# Redesigning a Minibinder for a Bacterial Antitoxin, Edit by Edit

The target is a putative antitoxin component of a toxin-antitoxin system (TIGR02293 family) from Xanthomonadales, and the sequence used here may be one domain of it. Antitoxins of this kind keep a partner toxin in check.

Target sequence: MSAVAVDVSRFLQSNRSTARFRVPATALQFDALLRKGLALSVADAAVATLGIPRERLARLLRVSPSTLERRFKDKADLTGAEADALYRIIGVLGVAQRVLVSDENVRSWMARPQPGLGGRVPLDLIDNAAGTEAVTLLLEQIYHGIVP

The site combines a greasy patch with a more polar rim. V99, L100, W109 and I142 supply most of the grease, with V101 beside them. E104, N105 and S108 add polar groups, R112 brings a positive charge, and P113 and P115 form a firm loop edge. Y143 and G145 lie at the far end.

The binder is a 66-residue minibinder that meets this site with its second and third helices.

Starting design: MPERLRERFERDQPDLKEAAKILNEFNKEVDATEGLSPEEKDQLHAELFDVFYAYMRKLREEEARQ

The two are predicted to dock like this:
């Protein structure tokens, strides 16, 4: 199982509504899962972990708040770019949970300027792949004892 | 305040879950402190997290030796 898949699984298992979800062991199985779509309970788990409103999550997913609200109203799975973005977000949340231990620390850390990110706030960076990679790298450096 | 957290960890020797809880208590104390600028609070938070990171690595190092 890839390192990304392990951290995604950790995130899903940390929330009661998503704990039953199984993370596939291979990249091809993951591609198939993402093509089917991600359940809205995963989006709600991300909201709960970060302590943010759904509107803020919409910005992280790069969709309009009305589009996301419509998904919830219609109980429609997230697909395509939305699913890819949510998978990216829950991946970094799984890393943060491993490194920072508690969701309270995750929320606090994600919401405050970080010296290792040049004073940038992690929550402001995870709305794209490059920013998410920067946040993930910092968390891994912290975990392995390389503090910027 | 970071020295107080370090002393607390040395005295109580908490496991990781308890250490994370203690860190959160100190972060809340910083947030509730009057007379600190937002920048001073951010700096203290960063220093408190650094103490926690060092303690976390100490615990992992001890576990690896067993």
């Amino acid at each position: 199982m890839s390192a990304v898949a392990v951290d995604v699984s950790r995130f899903l298992q940390s929330n009661r509504s998503t704990a039953r979800f199984r993370v596939p062991a291979t990249a091809l199985q993951f591609d198939a899962l993402l093509r089917k779509g991600l359940a809205l309970s995963v989006a709600d788990a991300a909201v709960a972990t970060l302590g943010i409103p759904r509107e803020r999550l919409a910005r992280l997913l790069r969709v309009s708040p009305s589009t996301l609200e419509r998904r919830f109203k219609d109980k429609a799975d997230l697909t395509g770019a939305e699913a890819d973005a949510l998978y990216r977000i829950i991946g970094v949340l799984g890393v943060a949970q491993r490194v920072l231990v508690s969701d309270e620390n995750v929320r606090s850390w994600m919401a405050r300027p970080q010296p290792g990110l040049g004073g940038r706030v992690p929550l402001d960076l995870i709305d794209n792949a490059a920013g998410t990679e920067a946040v993930t790298l910092l968390l891994e450096q912290i975990y392995h004892g390389i503090v910027p | 305040m970071p020295e107080r957290l370090r002393e607390r960890f040395e005295r109580d020797q908490p496991d990781l879950k308890e250490a994370a809880k203690i860190l959160n208590e100190f972060n809340k104390e910083v947030d509730a402190t009057e007379g600190l600028s937002p920048e001073e609070k951010d700096q203290l938070h960063a220093e408190l997290f650094d103490v926690f990171y060092a303690y976390m690595r100490k615990l992992r190092e001890e576990e690896a030796r067993q």

In helix 2, A20 sits against V101 and L23 against N105, while D31 forms a salt bridge with R112. In helix 3, F49 covers L100, N105 and W109, and R60 reaches Y143.

Every structure and every outcome below is computed, not measured, so experiments could disagree, and whether any of these designs really binds is unknown. Each design is compared with the incumbent, the best so far, which at first is the starting design. Try guessing each result before reading on.

## 1. N to E at position 24

N24 is on helix 2 of the binder, resting against the target's E104. The edit swaps its neutral side chain for a longer, negatively charged one.

When you put E at position 24 into the binder, predicted affinity for the target holds. The incumbent stays as it was. In the model, E24 gains a hydrogen bond to S102 and keeps its contact with E104. Perhaps the new bond is offset by bringing two negative charges together.

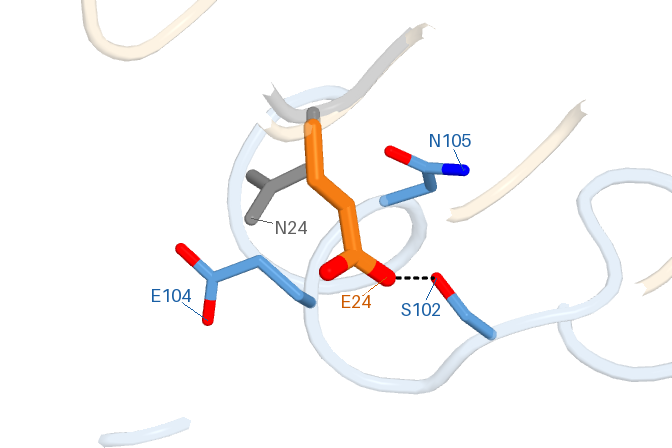
N to E at position 24, with the old side chain gray, the new one orange, and the target's S102, E104 and N105 blue. Here and below, any dashes link polar atoms that lie close in one sampled model; the text follows the consensus of the predictions, so the two can differ.

## 2. H to Y at position 45

H45, on helix 3, lies against the target's R112. The edit puts a larger aromatic ring there.

After H to Y at position 45, the predicted affinity for the target is much lower, and the incumbent keeps its place. The model doesn't settle on a trustworthy placement for this variant, so its new contacts can't be read. One possible reason is size: Y may be too bulky for the space beside R112.

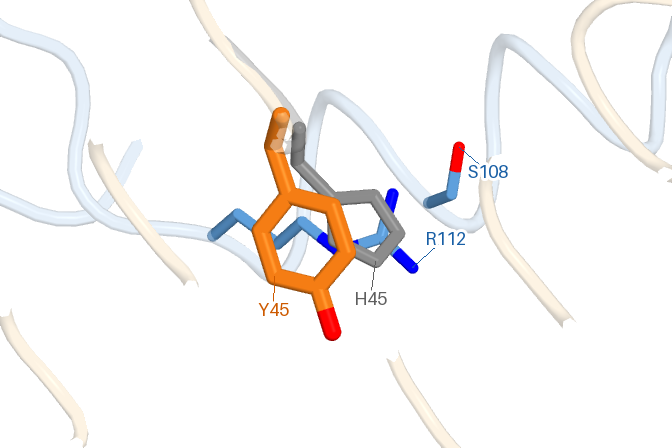
H to Y at position 45, near the target's S108 and R112.

## 3. F to Y at position 52

F52, on helix 3, makes only light contact with V99, L100 and V101. The edit keeps the ring and adds a hydroxyl group.

For the F to Y variant at position 52, the predicted strength of binding shrinks sharply. The incumbent is unchanged. Again there is no reliable pose to inspect. The likely problem is polarity, since the three target residues nearby are all greasy and offer the hydroxyl little in their side chains.

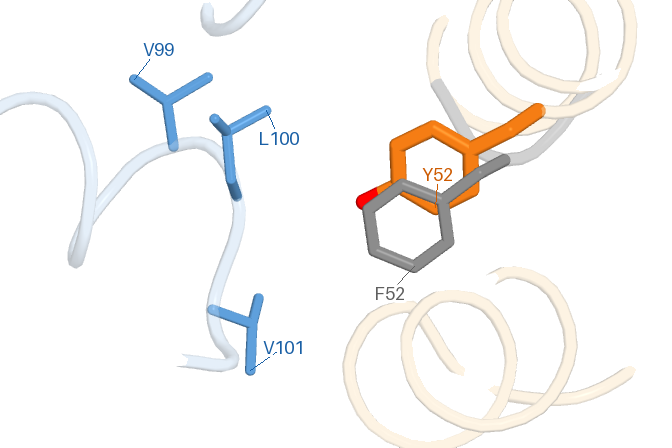
F to Y at position 52, facing the target's V99, L100 and V101.

## 4. R to M at position 60

R60 is near the end of helix 3. Its side chain lies along the target's Y143 and hydrogen-bonds to that residue's backbone. M is also long, but it carries no charge.

R to M at position 60 in the binder: by prediction, a far poorer binder than the incumbent, which stays. The model gives no dependable view of M60. The probable reason is that M cannot replace the hydrogen bond R makes to Y143.

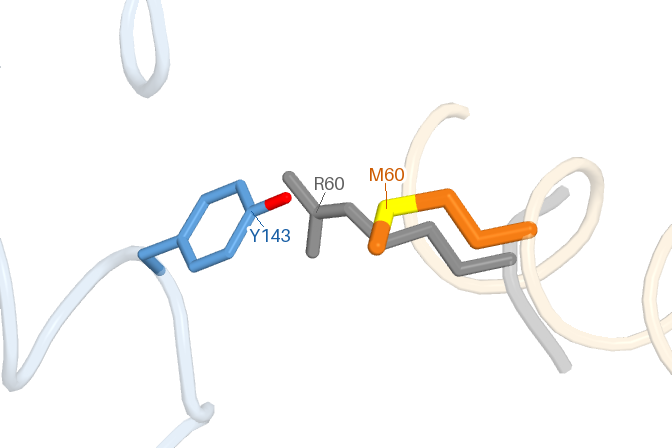
R to M at position 60, beside the target's Y143.

## 5. Edits at positions 27, 42 and 45

This design combines N to D at position 27, D to E at position 42 and H to F at position 45. N27, on helix 2, grazes N105 and S108. D42, on helix 3, forms a salt bridge with R112 and touches P113. H45 rests on R112.

When you put these three edits into the binder, predicted affinity for the target falls steeply. The incumbent stays. D27 gains a hydrogen bond to S108 and a salt bridge with R112, while E42 keeps P113 but loses its own salt bridge. F45 still covers R112. Elsewhere, A46 loses P115 and F49 loses N105. Those losses may matter, but the contacts don't fully explain so large a drop, and the edits can't be judged separately.

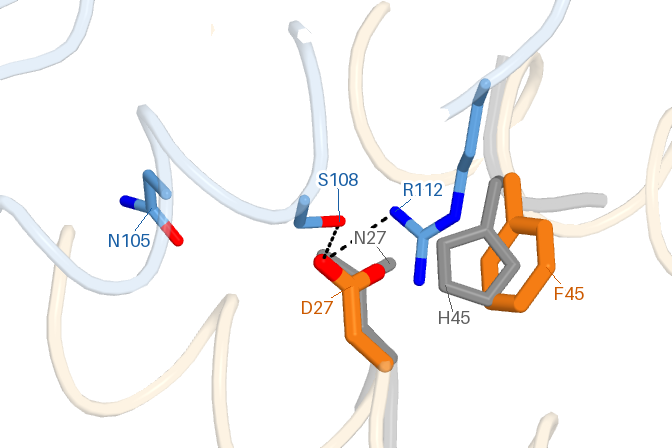
N to D at position 27 and H to F at position 45, with the target's N105, S108 and R112.

## 6. Edits at positions 31, 41 and 57

Here D becomes Q at position 31, K becomes R at position 41, and R becomes E at position 57. D31, on helix 2, holds R112 through a salt bridge. K41, on helix 3, only brushes R112, and R57, further along that helix, sits against G145.

After these edits, the predicted affinity for the target is much lower, so none is carried forward. The pose is too uncertain to show what replaced the old contacts. Q is neutral, so losing the charge pairing with R112 is a plausible part of the cause, though the trio can't be untangled.

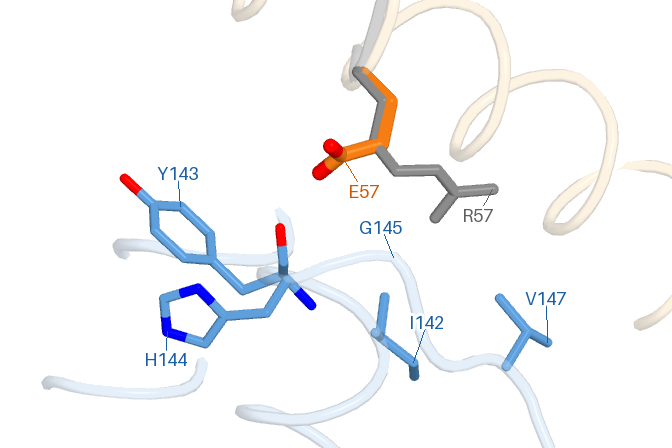
R to E at position 57, with the variant laid onto the earlier design's pose near the target's I142, Y143, H144, G145 and V147.

## 7. Edits at positions 20, 31 and 50

The edits are A to V at position 20, D to Y at position 31 and D to N at position 50. A20, on helix 2, nestles against V101, and its backbone hydrogen-bonds to N105. D31 is the salt-bridge partner of R112. D50, on helix 3, has only a passing contact with V147.

For this triple variant, the predicted strength of binding shrinks by a wide margin, and the incumbent remains. No new contacts can be read with confidence. Y, like Q, cannot supply the negative charge that D31 offers R112, which may contribute. The share due to V20 or N50 is unknown.

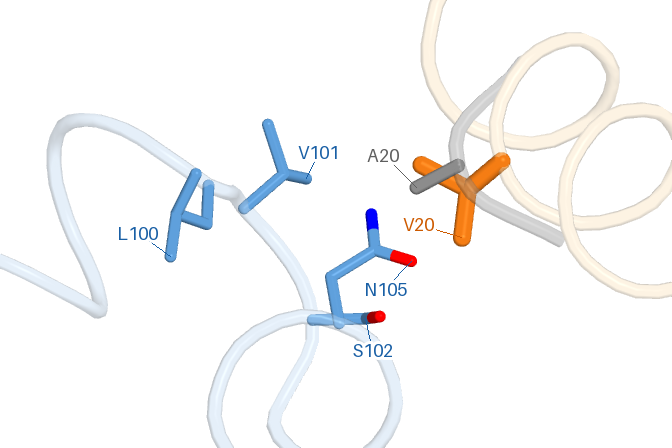
A to V at position 20, near the target's L100, V101, S102 and N105.

## 8. Edits at positions 42, 46 and 49

All three edits are on helix 3: D to E at position 42, A to F at position 46 and F to H at position 49. D42 pairs with R112 and touches P113, A46 meets P115, and F49 covers L100, N105 and W109.

These three edits in the binder: predicted to make a far poorer binder than the incumbent, which is kept. The model offers no firm pose. H is more polar than F, so it probably suits the greasy surface of L100 and W109 less well, but the other two edits may share the blame.

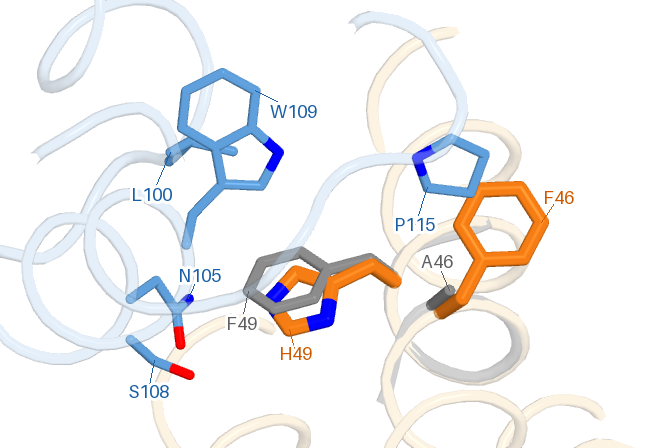
A to F at position 46 and F to H at position 49, with the target's L100, N105, S108, W109 and P115.

## 9. L to F at position 16

L16, near the start of helix 2, makes slight contact with V101. The edit replaces it with a larger, aromatic side chain.

When you put F at position 16 into the binder, predicted affinity for the target falls, and the incumbent holds its place. Yet F16 now reaches V99, V101 and Y143, Y53 gains a hydrogen bond to Q114, and M56 meets Y143. In exchange, D42 loses P113 and A46 loses P115. The bulkier ring may win its contacts at the expense of that loop edge.

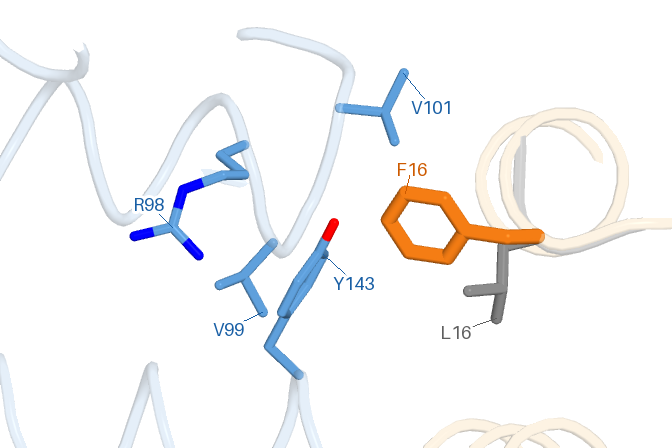
L to F at position 16, with the old binder laid onto the new pose near the target's R98, V99, V101 and Y143.

## 10. Y to F at position 53

Y53, on helix 3, hydrogen-bonds to W109 and rests against I142. The edit removes its hydroxyl group and leaves the ring.

After Y to F at position 53, the predicted affinity for the target is higher. This design becomes the incumbent, so F53 is carried forward. The hydrogen bond to W109 is gone, but F53 now sits against both L100 and I142. In this greasy pocket, a fully nonpolar ring may be worth more than the lost bond.

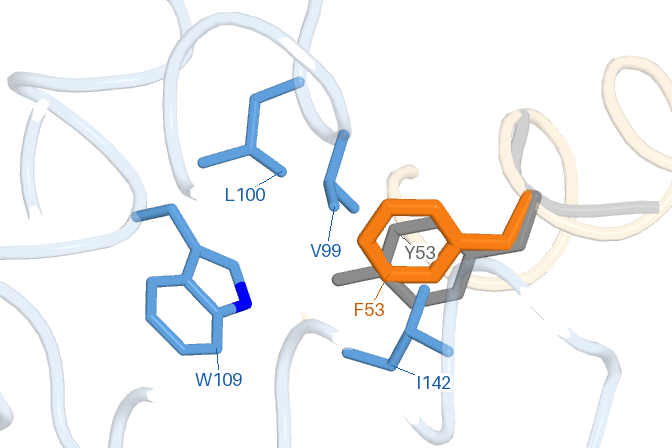
Y to F at position 53, with the target's V99, L100, W109 and I142.

## 11. F to W at position 53

The same position changes again, this time from the new incumbent. F53 touches L100 and I142, and W would offer a larger aromatic surface.

For the F to W variant at position 53, the predicted strength of binding shrinks greatly. F53 stays. The model finds no convincing placement for W53. Size is the likeliest reason, as the pocket may have no room for the second ring.

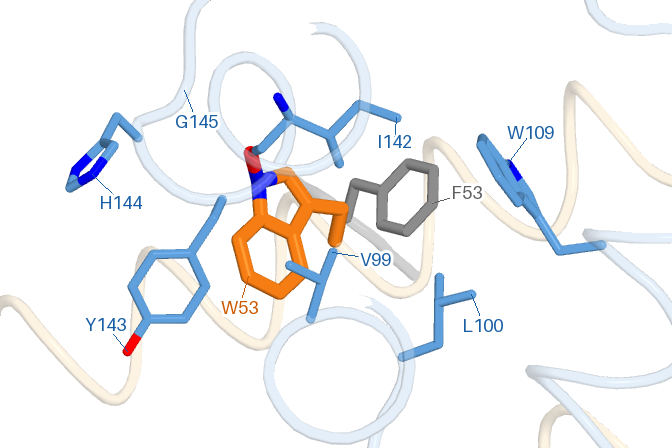
F to W at position 53, near the target's V99, L100, W109, I142, Y143, H144 and G145.

## 12. Edits at positions 42, 50 and 52

This design joins D to W at position 42, D to N at position 50 and F to M at position 52. In the incumbent, D42 bridges to R112 and touches P113, D50 has no lasting contact with the target, and F52 sits against V101.

These edits in the binder: likely a far poorer binder than the incumbent, going by the prediction, and none is kept. W42 hydrogen-bonds to the backbone of P113 and covers P113 and P115. N50 still makes no lasting contact, and M52 has only a faint hold on V101. W cannot replace the charge pairing with R112, which may outweigh its added contacts, though M52 could also be at fault.

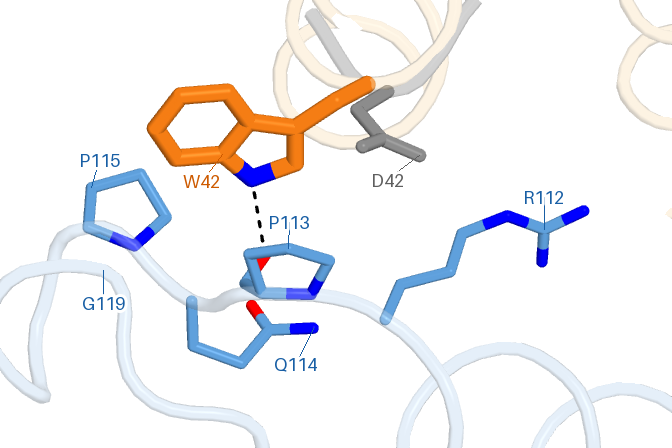
D to W at position 42, with the target's R112, P113, Q114, P115 and G119.

## 13. Edits at positions 16, 24 and 46

The edits are L to P at position 16, N to E at position 24 and A to Q at position 46. L16 skims V101, N24 lies against E104, and A46 has no lasting contact in the incumbent's model.

When you put this trio into the binder, predicted affinity for the target rises. All three edits join F53 in the new incumbent. P16 still only skims V101. E24 hydrogen-bonds to S102 and stays against E104, while Q46 meets P115. Elsewhere, F53 adds V99 and R57 adds Y143, but F49 loses N105. Q is longer than A, which may help it reach the loop. E24 alone made no clear difference in the starting design, but the gain can't be assigned to any one edit.

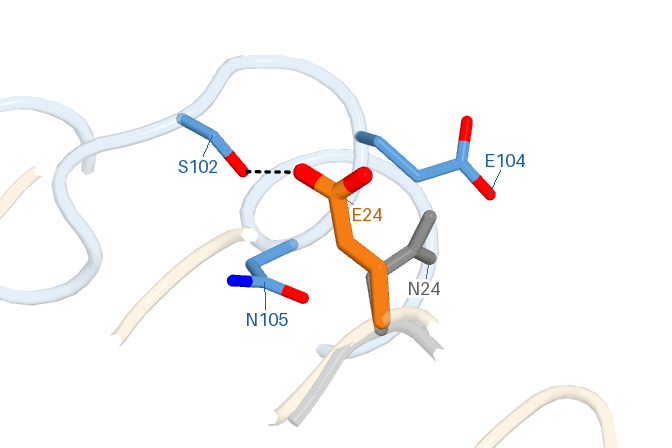
N to E at position 24, with the target's S102, E104 and N105.

## 14. R to P at position 57

R57 now hydrogen-bonds to the backbone of I142 and lies against Y143 and G145. The edit replaces this long, charged side chain with a compact, nonpolar one.

After R to P at position 57, the predicted affinity for the target is far lower, and R57 is retained. P57 has no lasting contact with the target. F49 regains N105 and F53 reaches W109, but D42 loses P113, F52 loses V101 and F53 loses V99. The likely reason is that P cannot make the side-chain hydrogen bond that R made.

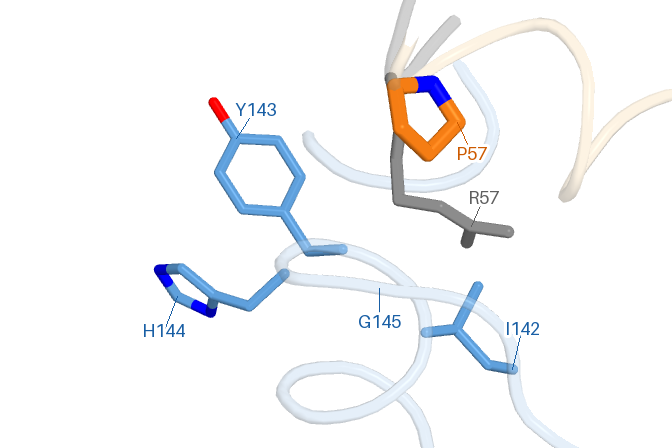
R to P at position 57, near the target's I142, Y143, H144 and G145.

## 15. Edits at positions 42, 49 and 53

Three helix 3 residues change: D to K at position 42, F to Y at position 49 and F to L at position 53. D42 touches P113, F49 covers L100, S108 and W109, and F53 fills the space among V99, L100 and I142.

For this variant, the predicted strength of binding shrinks heavily, and the incumbent stays. There is no reliable pose to read. K42 would put a positive charge close to the positive R112, a plausible source of repulsion, but the two ring edits may also contribute.

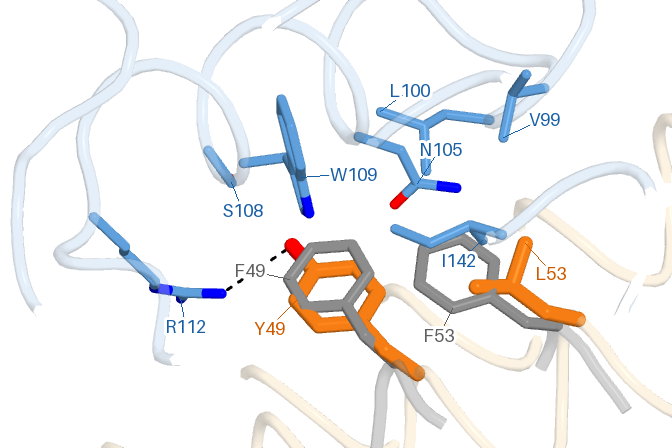
F to Y at position 49 and F to L at position 53, with the target's V99, L100, N105, S108, W109, R112 and I142.

## 16. K to W at position 17

K17, near the start of helix 2, has a slight contact with V101. The edit trades its charge for a large aromatic side chain.

K to W at position 17 in the binder: likely on par with the incumbent, by prediction, so K17 stays. W17 settles against S102 instead. The contacts give no clear reason for a gain or a loss, and this position may simply lie at the edge of the interface.

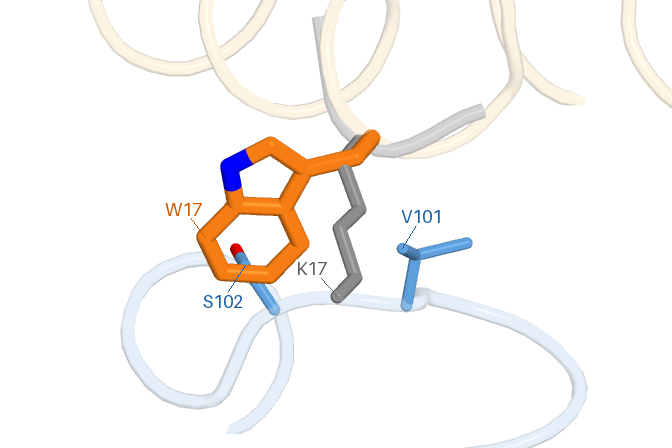
K to W at position 17, beside the target's V101 and S102.

## The best design

The overall best is the design from trial 13, which carries P16, E24, Q46 and F53. It is predicted to bind far better than the starting design, and its modelled interface is confident.

Final design: MPERLRERFERDQPDPKEAAKILEEFNKEVDATEGLSPEEKDQLHQELFDVFFAYMRKLREEEARQ

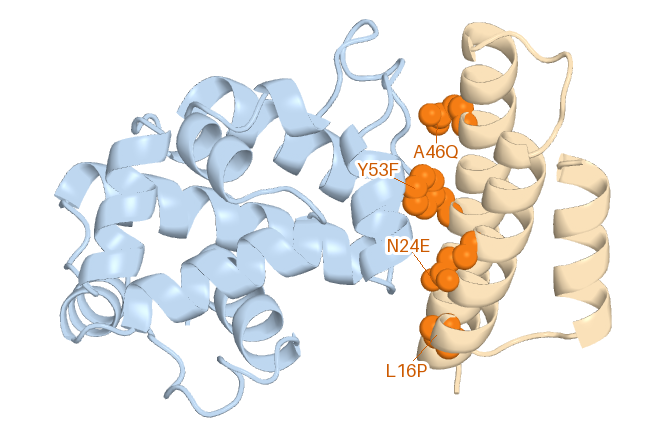
The whole final complex, with the target pale blue, the binder pale orange, and the side chains that differ from the start shown as orange spheres.

## What this target wants from a binder

The predictions favor a greasy, aromatic center on helix 3. At position 53, F does better than Y and much better than W, which suggests a nonpolar ring of limited size; L failed there only alongside other edits. F also looks best at position 52, where Y alone is costly. F49 seems worth keeping too, though H and Y were tried there only in groups.

At the far end, the predictions favor R at positions 57 and 60, where the side chains hydrogen-bond to the backbones of I142 and Y143. Replacing R57 with P, or R60 with M, is costly.

Around R112, they favor H at position 45 and the negative charge of D at positions 31 and 42. Every change to either D came with other edits, so that advice is less certain. Even D to E at position 42 appeared only in losing groups.

On helix 2, small A20 is a sensible choice against V101, though V was tested only in a group. Position 24 accepts N or E, and position 17 accepts K or W. At position 16, F is unfavorable, while P belongs to the winning trio. So does Q46, which reaches P115.

What to avoid, then, is extra polarity in the greasy center, oversized rings at positions 45 and 53, and the loss of the R side chains at the far end. More contacts alone are no guide: F16 gained several and was still predicted to bind less well.